The target is a TetR family transcriptional regulator: MVTASRPLRADAARNREKLLAAAAELFAERGLDVPLEHIARRASVSIGTLYKHFPTREDFLGAIFPERLAALDVIGDKAMADPDPWHAFACYLDDLYALQAEDLGLNDILARDLPNAPEVVSACHRGQGHIGILITRAIDAGVLRADCSITDMATLTRAMAQVIRDSPGEWRRFLSIYLEGLRA

The starting minibinder was: SEALKREAHRLAAEYRVLLRETGEDTESARFNVEGLEELADRGHPKPVVAVLKIRVRRAKAEKARLEAQ

This is the structural model for those sequences.
């Protein structure tokens, strides 16, 4: 065996990187419901070695998604700086659902109030804060119907996640029609 | 500033009380208030304070409407 020619620390780092790459690919392709055995197989790493690096699915989520969820902070900051309250609200939603359309793992995370990975939970909280600010501004300016609520946005995001999964070419049209109904 | 962060958290606490008093203390509402607090803590206290002032004002009006029934 030629494995003895490599430092053990380097081999462990290589296995960890292969597992992360495989998980990130599979989550993007299939969403979060990927069996860990499929991740190990894609990475060419034993399931036993996988469990040494990532004892739970949440460990994968915490290692992969905080960096990807940082895009939420970027689109939220952009929207908060936009002086047109309707444009800010509408563009924020388009940017959000474009992120979901690019990665079914993100699609699953953002459609559900999930779970036990603290950095993921924190990022989802901030996204809810952004939505709350944008709704409040738009209602106060009289451009968004006054009865629009955070619950309505959660429902929209859940519905949009399904459109993205089942009919990915149609989500912008769906959003456009929905926004017409929200305009004051 | 630290003063605006404290104001954001104070307003958030007041808003939580009003949500309970008006029957609007849903899981979604609690999650949103947590998100506003996190944004204030991460360098956005000014817009959070502005929004929470509006929400507290509206929640107080709703409380008054319910009490008049």
């Amino acid at each position: 065996m030629v494995t003895a020619s490599r430092p053990l620390r380097a081999d462990a780092a290589r296995n960890r990187e292969k597992l992360l790459a495989a998980a990130a690919e599979l989550f993007a392709e299939r969403g979060l419901d990927v069996p860990l055995e499929h991740i190990a197989r894609r990475a060419s790493v034993s399931i036993g070695t996988l469990y040494k690096h990532f004892p739970t699915r949440e460990d994968f989520l915490g290692a992969i998604f905080p960096e990807r969820l940082a895009a939420l902070d970027v689109i939220g900051d952009k929207a908060m700086a936009d002086p047109d309250p309707w444009h800010a609200f509408a563009c924020y939603l388009d940017d959000l659902y474009a992120l979901q359309a690019e990665d079914l793992g993100l699609n699953d995370i953002l459609a559900r109030d999930l779970p036990n990975a603290p950095e993921v939970v924190s990022a989802c909280h901030r996204g809810q804060g952004h939505i709350g600010i944008l709704i409040t501004r738009a209602i106060d300016a009289g451009v968004l119907r006054a009865d629009c609520s955070i619950t309505d946005m959660a429902t929209l995001t859940r519905a949009m996640a399904q459109v993205i999964r089942d009919s990915p070419g149609e989500w912008r049209r769906f959003l456009s029609i929905y926004l017409e109904g929200l305009r004051a | 500033s630290e003063a605006l962060k404290r104001e954001a958290h104070r307003l958030a606490a007041e808003y939580r009380v009003l949500l309970r008093e008006t029957g609007e203390d849903t899981e979604s509402a609690r999650f949103n208030v947590e998100g506003l607090e996190e944004l204030a803590d991460r360098g956005h206290p000014k817009p959070v304070v502005a929004v929470l002032k509006i929400r507290v004002r509206r929640a107080k009006a709703e409380k008054a409407r319910l009490e008049a029934q």

Everything said here about binding, structures and outcomes alike, was computed rather than measured.

The first design made the change V48W in the binder's third helix, where valine grazed the target's I133. It ranked worse than its parent, the starting design. No reliable pose emerged, perhaps because tryptophan needed more room than the site offered.

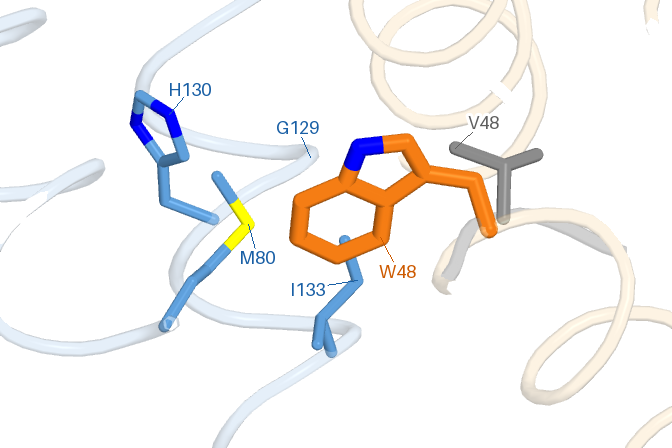
V48W is laid onto the parent's pose, with the old side chain gray, the new one orange, and target residues M80, G129, H130 and I133 blue. The close-ups each come from a single predicted structure, whose polar contacts are dashed; the discussion ignores those that don't recur across predictions.

In the binder's second helix, F31H replaced a ring that lay against the target's C124, H125 and Q128. Computed binding held steady. Histidine packed against H125 alone, and the binder's E34 stopped packing there, suggesting that the lost contacts mattered little.

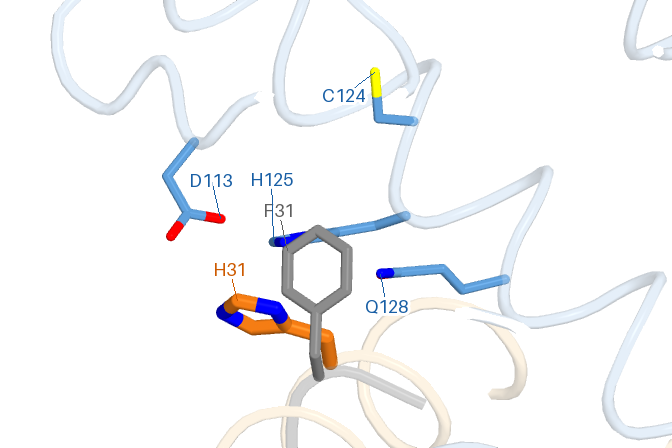
F31H is shown with target residues D113, C124, H125 and Q128.

R58H changed a third-helix arginine that just reached the target's I139 and D140. This design underperformed in silico and could not be placed with confidence. Arginine's length and positive charge may have suited the acidic D140 better.

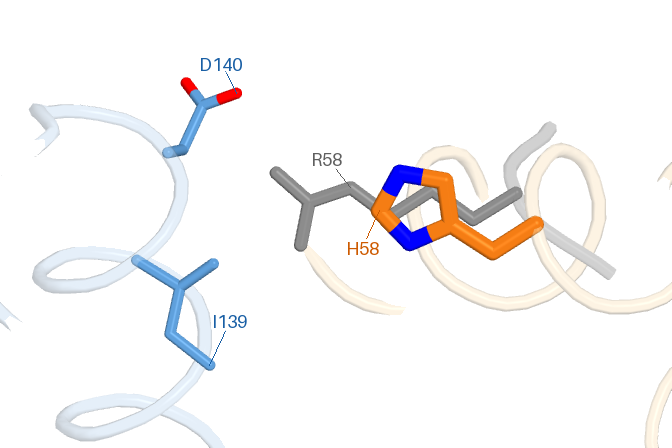
R58H is shown with target residues I139 and D140.

F31D put an acid in place of the phenylalanine resting on the target's C124, H125 and Q128. It ranked level with the parent. Aspartate packed against H125 and hydrogen-bonded to it, while the binder's E34 lost its own bond to H125, possibly an even trade.

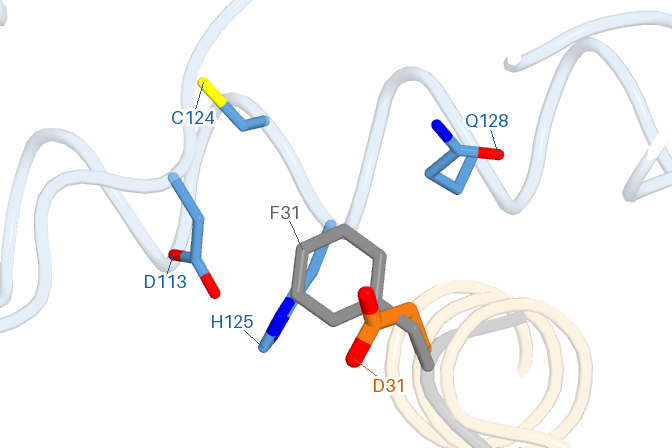
F31D appears beside target residues D113, C124, H125 and Q128.

E38D shortened a second-helix glutamate that hydrogen-bonded to the target's S122 and H125 and leaned on H125 and R126. Computed binding hardly moved. Aspartate only skimmed those residues, so the hydrogen bonds seemed dispensable.

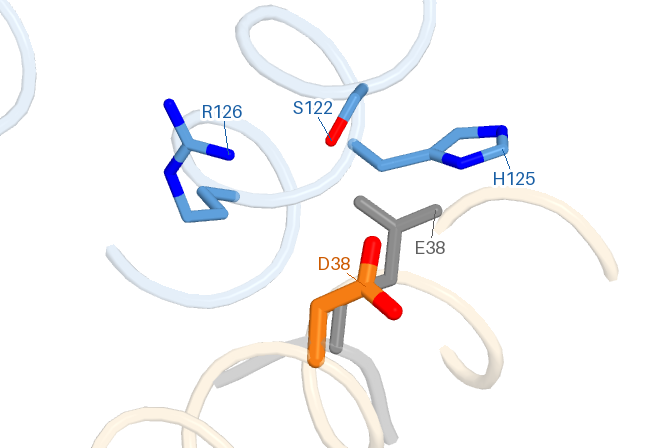
E38D is shown with target residues S122, H125 and R126.

I54S put a small polar residue in the third helix, where isoleucine pressed against the target's T136 and D140. The modelled interface improved greatly, and this design became the parent. Serine formed a hydrogen bond to D140, whose carboxylate probably preferred a hydroxyl neighbour to a hydrocarbon one.

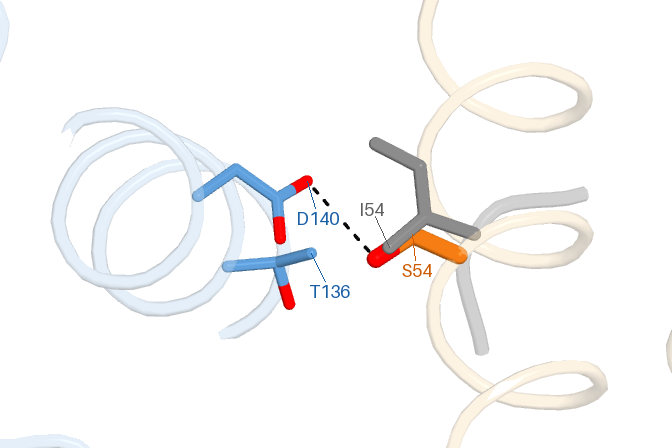
I54S is shown with target residues T136 and D140.

S28N enlarged a second-helix serine in faint contact with the target's R112, I150, T151 and A154. The ranking stayed about the same, and the change was not kept. Asparagine hydrogen-bonded to T151, but such a bond may only repay the cost of displacing water.

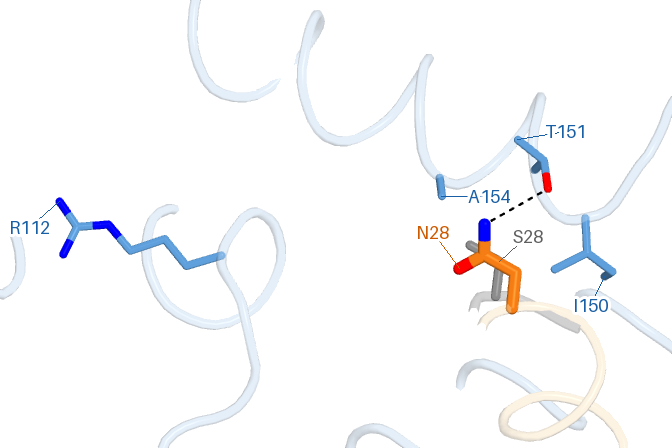
S28N appears beside target residues R112, I150, T151 and A154.

E38Y replaced the glutamate that, in this parent, packed against and hydrogen-bonded to the target's S122 and H125. Computed binding went down. Tyrosine lay against S122, H125 and R126 without those bonds. Since aspartate had also lost them with no penalty, the likelier cause was added bulk or the loss of negative charge near R126.

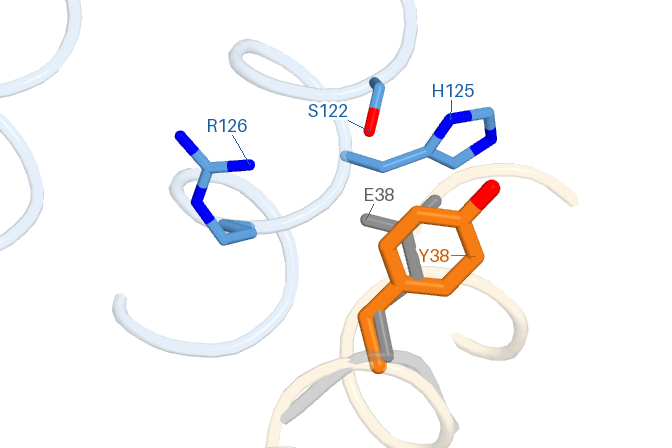
E38Y is shown with target residues S122, H125 and R126.

G35L added a side chain where the second helix passed lightly over the target's H125, R126 and G129. The design ranked far worse and had no dependable pose. Glycine probably let the binder and target helices approach closely, leaving no space for leucine.

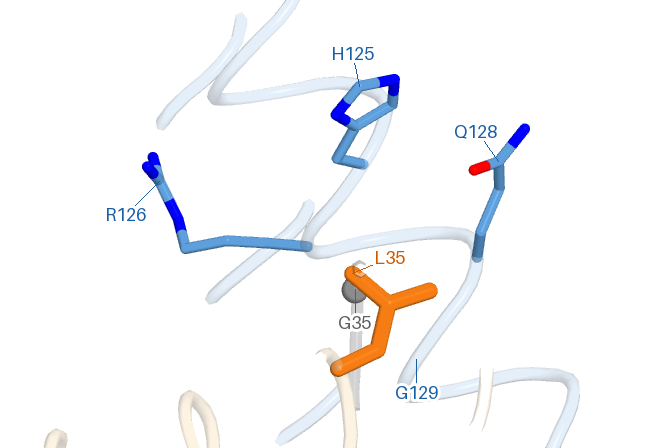
G35L appears beside target residues H125, R126, Q128 and G129.

V51A trimmed a third-helix valine that sat against the target's I133 and T136. It outperformed the parent in silico and was carried forward with I54S. Alanine touched the same residues, so the contacts did not explain the gain, though a smaller side chain may have let the helix settle more comfortably.

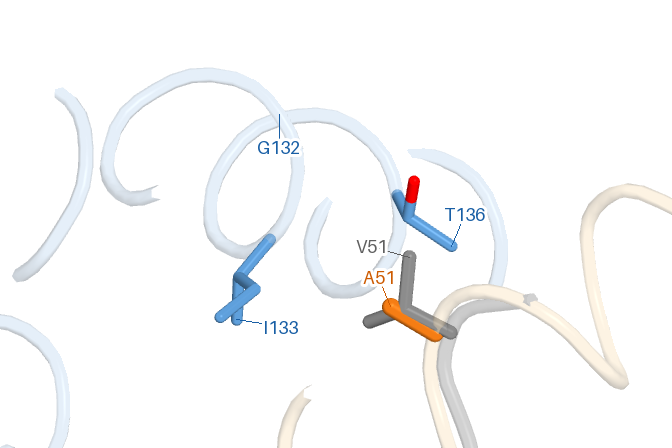
V51A is shown with target residues G132, I133 and T136.

V48F put an aromatic ring in place of the valine that brushed the target's I133. Computed binding fell sharply, and the binder's placement became uncertain. As with tryptophan, the ring was probably too large for this position.

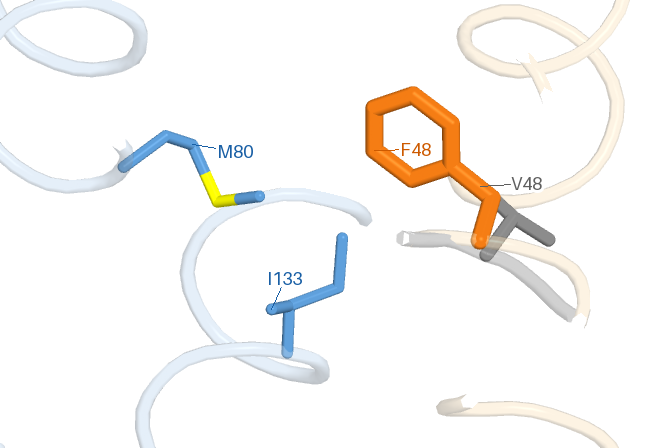
V48F is shown with target residues M80 and I133.

N32D changed a second-helix asparagine that hydrogen-bonded to the target's Q128 backbone and rested on its I150. The modelled interface deteriorated severely. Aspartate kept the I150 contact but lost the bond, while the binder's P47 gained contact with the target's I133. The likely cost was a partly buried charge that could not donate a hydrogen bond.

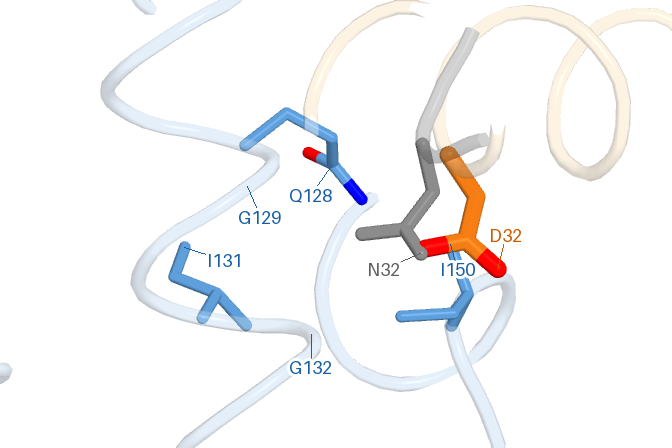
N32D appears beside target residues Q128, G129, I131, G132 and I150.

N32M exchanged the same asparagine, with its Q128 backbone bond and I150 contact on the target, for a flexible nonpolar residue. It ranked far better and joined I54S and V51A in the parent. Methionine packed against the target's Q128, G132 and I150. Elsewhere, the binder's P47 met the target's M80, and the binder's F31 left the target's C124. Both changes at position 32 gave up the backbone bond, so the site appeared to reward nonpolar packing and penalize negative charge.

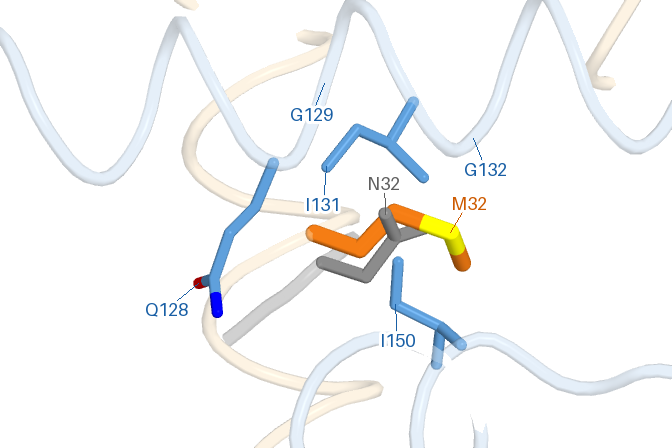
N32M appears beside target residues Q128, G129, I131, G132 and I150.

E27D shortened a second-helix glutamate close to the target's D113, another acid. Predicted affinity was essentially unchanged, and the parent stayed. Aspartate drew away from D113 and just grazed the target's R112, suggesting that any repulsion had been mild.

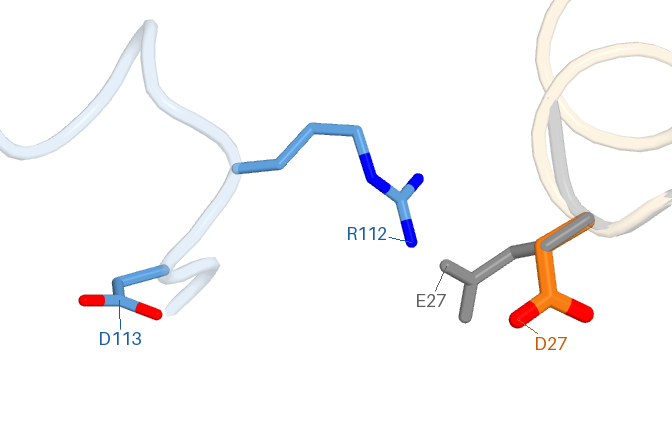
E27D is shown with target residues R112 and D113.

S28P replaced the serine that by now rested on the target's I150. The design ranked alongside the parent and was not kept. Proline extended the packing to the target's T151 and A154, but as with asparagine, extra contact here seemed to count for little.

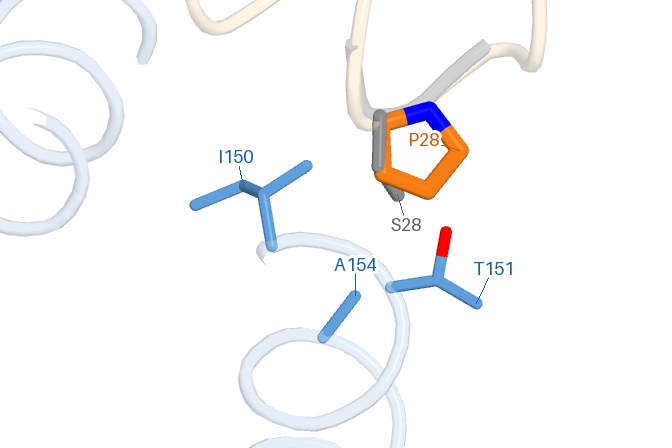
S28P is shown with target residues I150, T151 and A154.

G35W placed tryptophan at the glycine that skirted the target's H125, R126 and G129. This change was expected to reduce affinity greatly. As with leucine, no convincing pose was found, consistent with a gap too narrow for a large side chain.

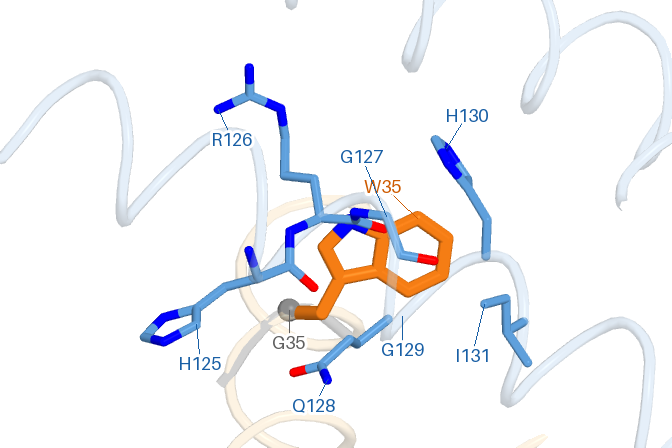
G35W is laid onto the parent's pose beside target residues H125 through I131.

H44S changed a histidine in the loop between the binder's second and third helices, where it hydrogen-bonded to the target's D77 and lay against M80. Computed binding stayed level, and histidine was retained. Serine made no lasting contact, and the binder's P47 also lost M80, so this patch probably contributed little.

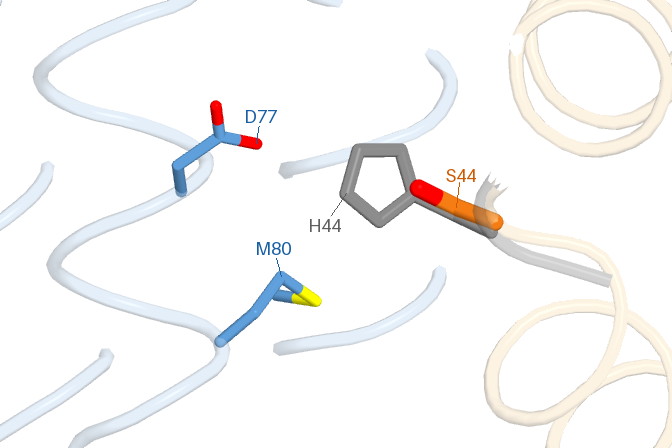
H44S is shown with target residues D77 and M80.

E34H swapped a second-helix glutamate that leaned on the target's H125. The modelled interface neither improved nor deteriorated, leaving the parent in place. Histidine also packed against H125, and the binder's E27 gained contact with the target's R112. Negative charge at position 34 seemed unnecessary.

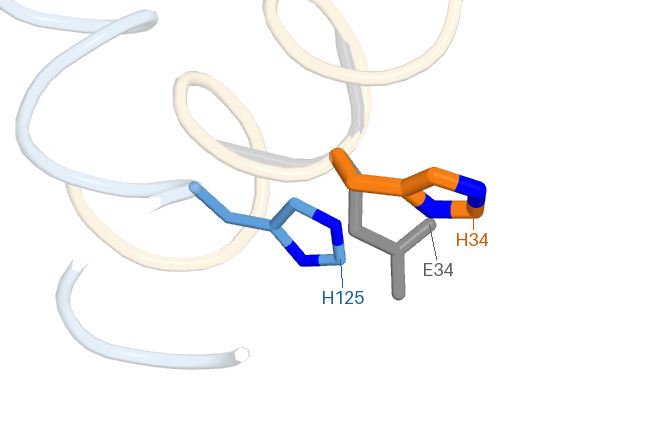
E34H is shown with target residue H125.

The best design overall combined N32M, V51A and I54S, and ranked far better than the start: SEALKREAHRLAAEYRVLLRETGEDTESARFMVEGLEELADRGHPKPVVAALKSRVRRAKAEKARLEAQ

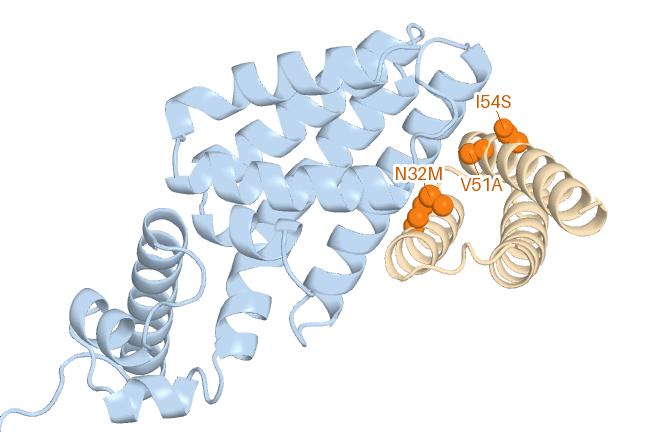
The final complex has the target pale blue and the binder pale orange, with the changed side chains as orange spheres.

In the confidently predicted final complex, the binder's second and third helices carried the interface. M32 packed against the target's Q128, G132 and I150, while the binder's L36 and L39 together covered the target's R126, G129, H130 and I133. On the binder, E38 formed a salt bridge with the target's R126, and R55 hydrogen-bonded to the target's T136 and G132 backbone. The target's D140 took a hydrogen bond from the binder's S54 and salt bridges from its R57 and R58.

The predictions favored a binder with a flexible nonpolar side chain at 32, a small hydrogen-bonding one at 54 and alanine at 51, while keeping glycine at 35, an acid at 38, valine at 48 and arginine at 58. They tolerated the changes tried at 27, 28, 31, 34 and 44. They argued against negative charge at 32, tyrosine at 38, histidine at 58, and bulky side chains at 35 or 48.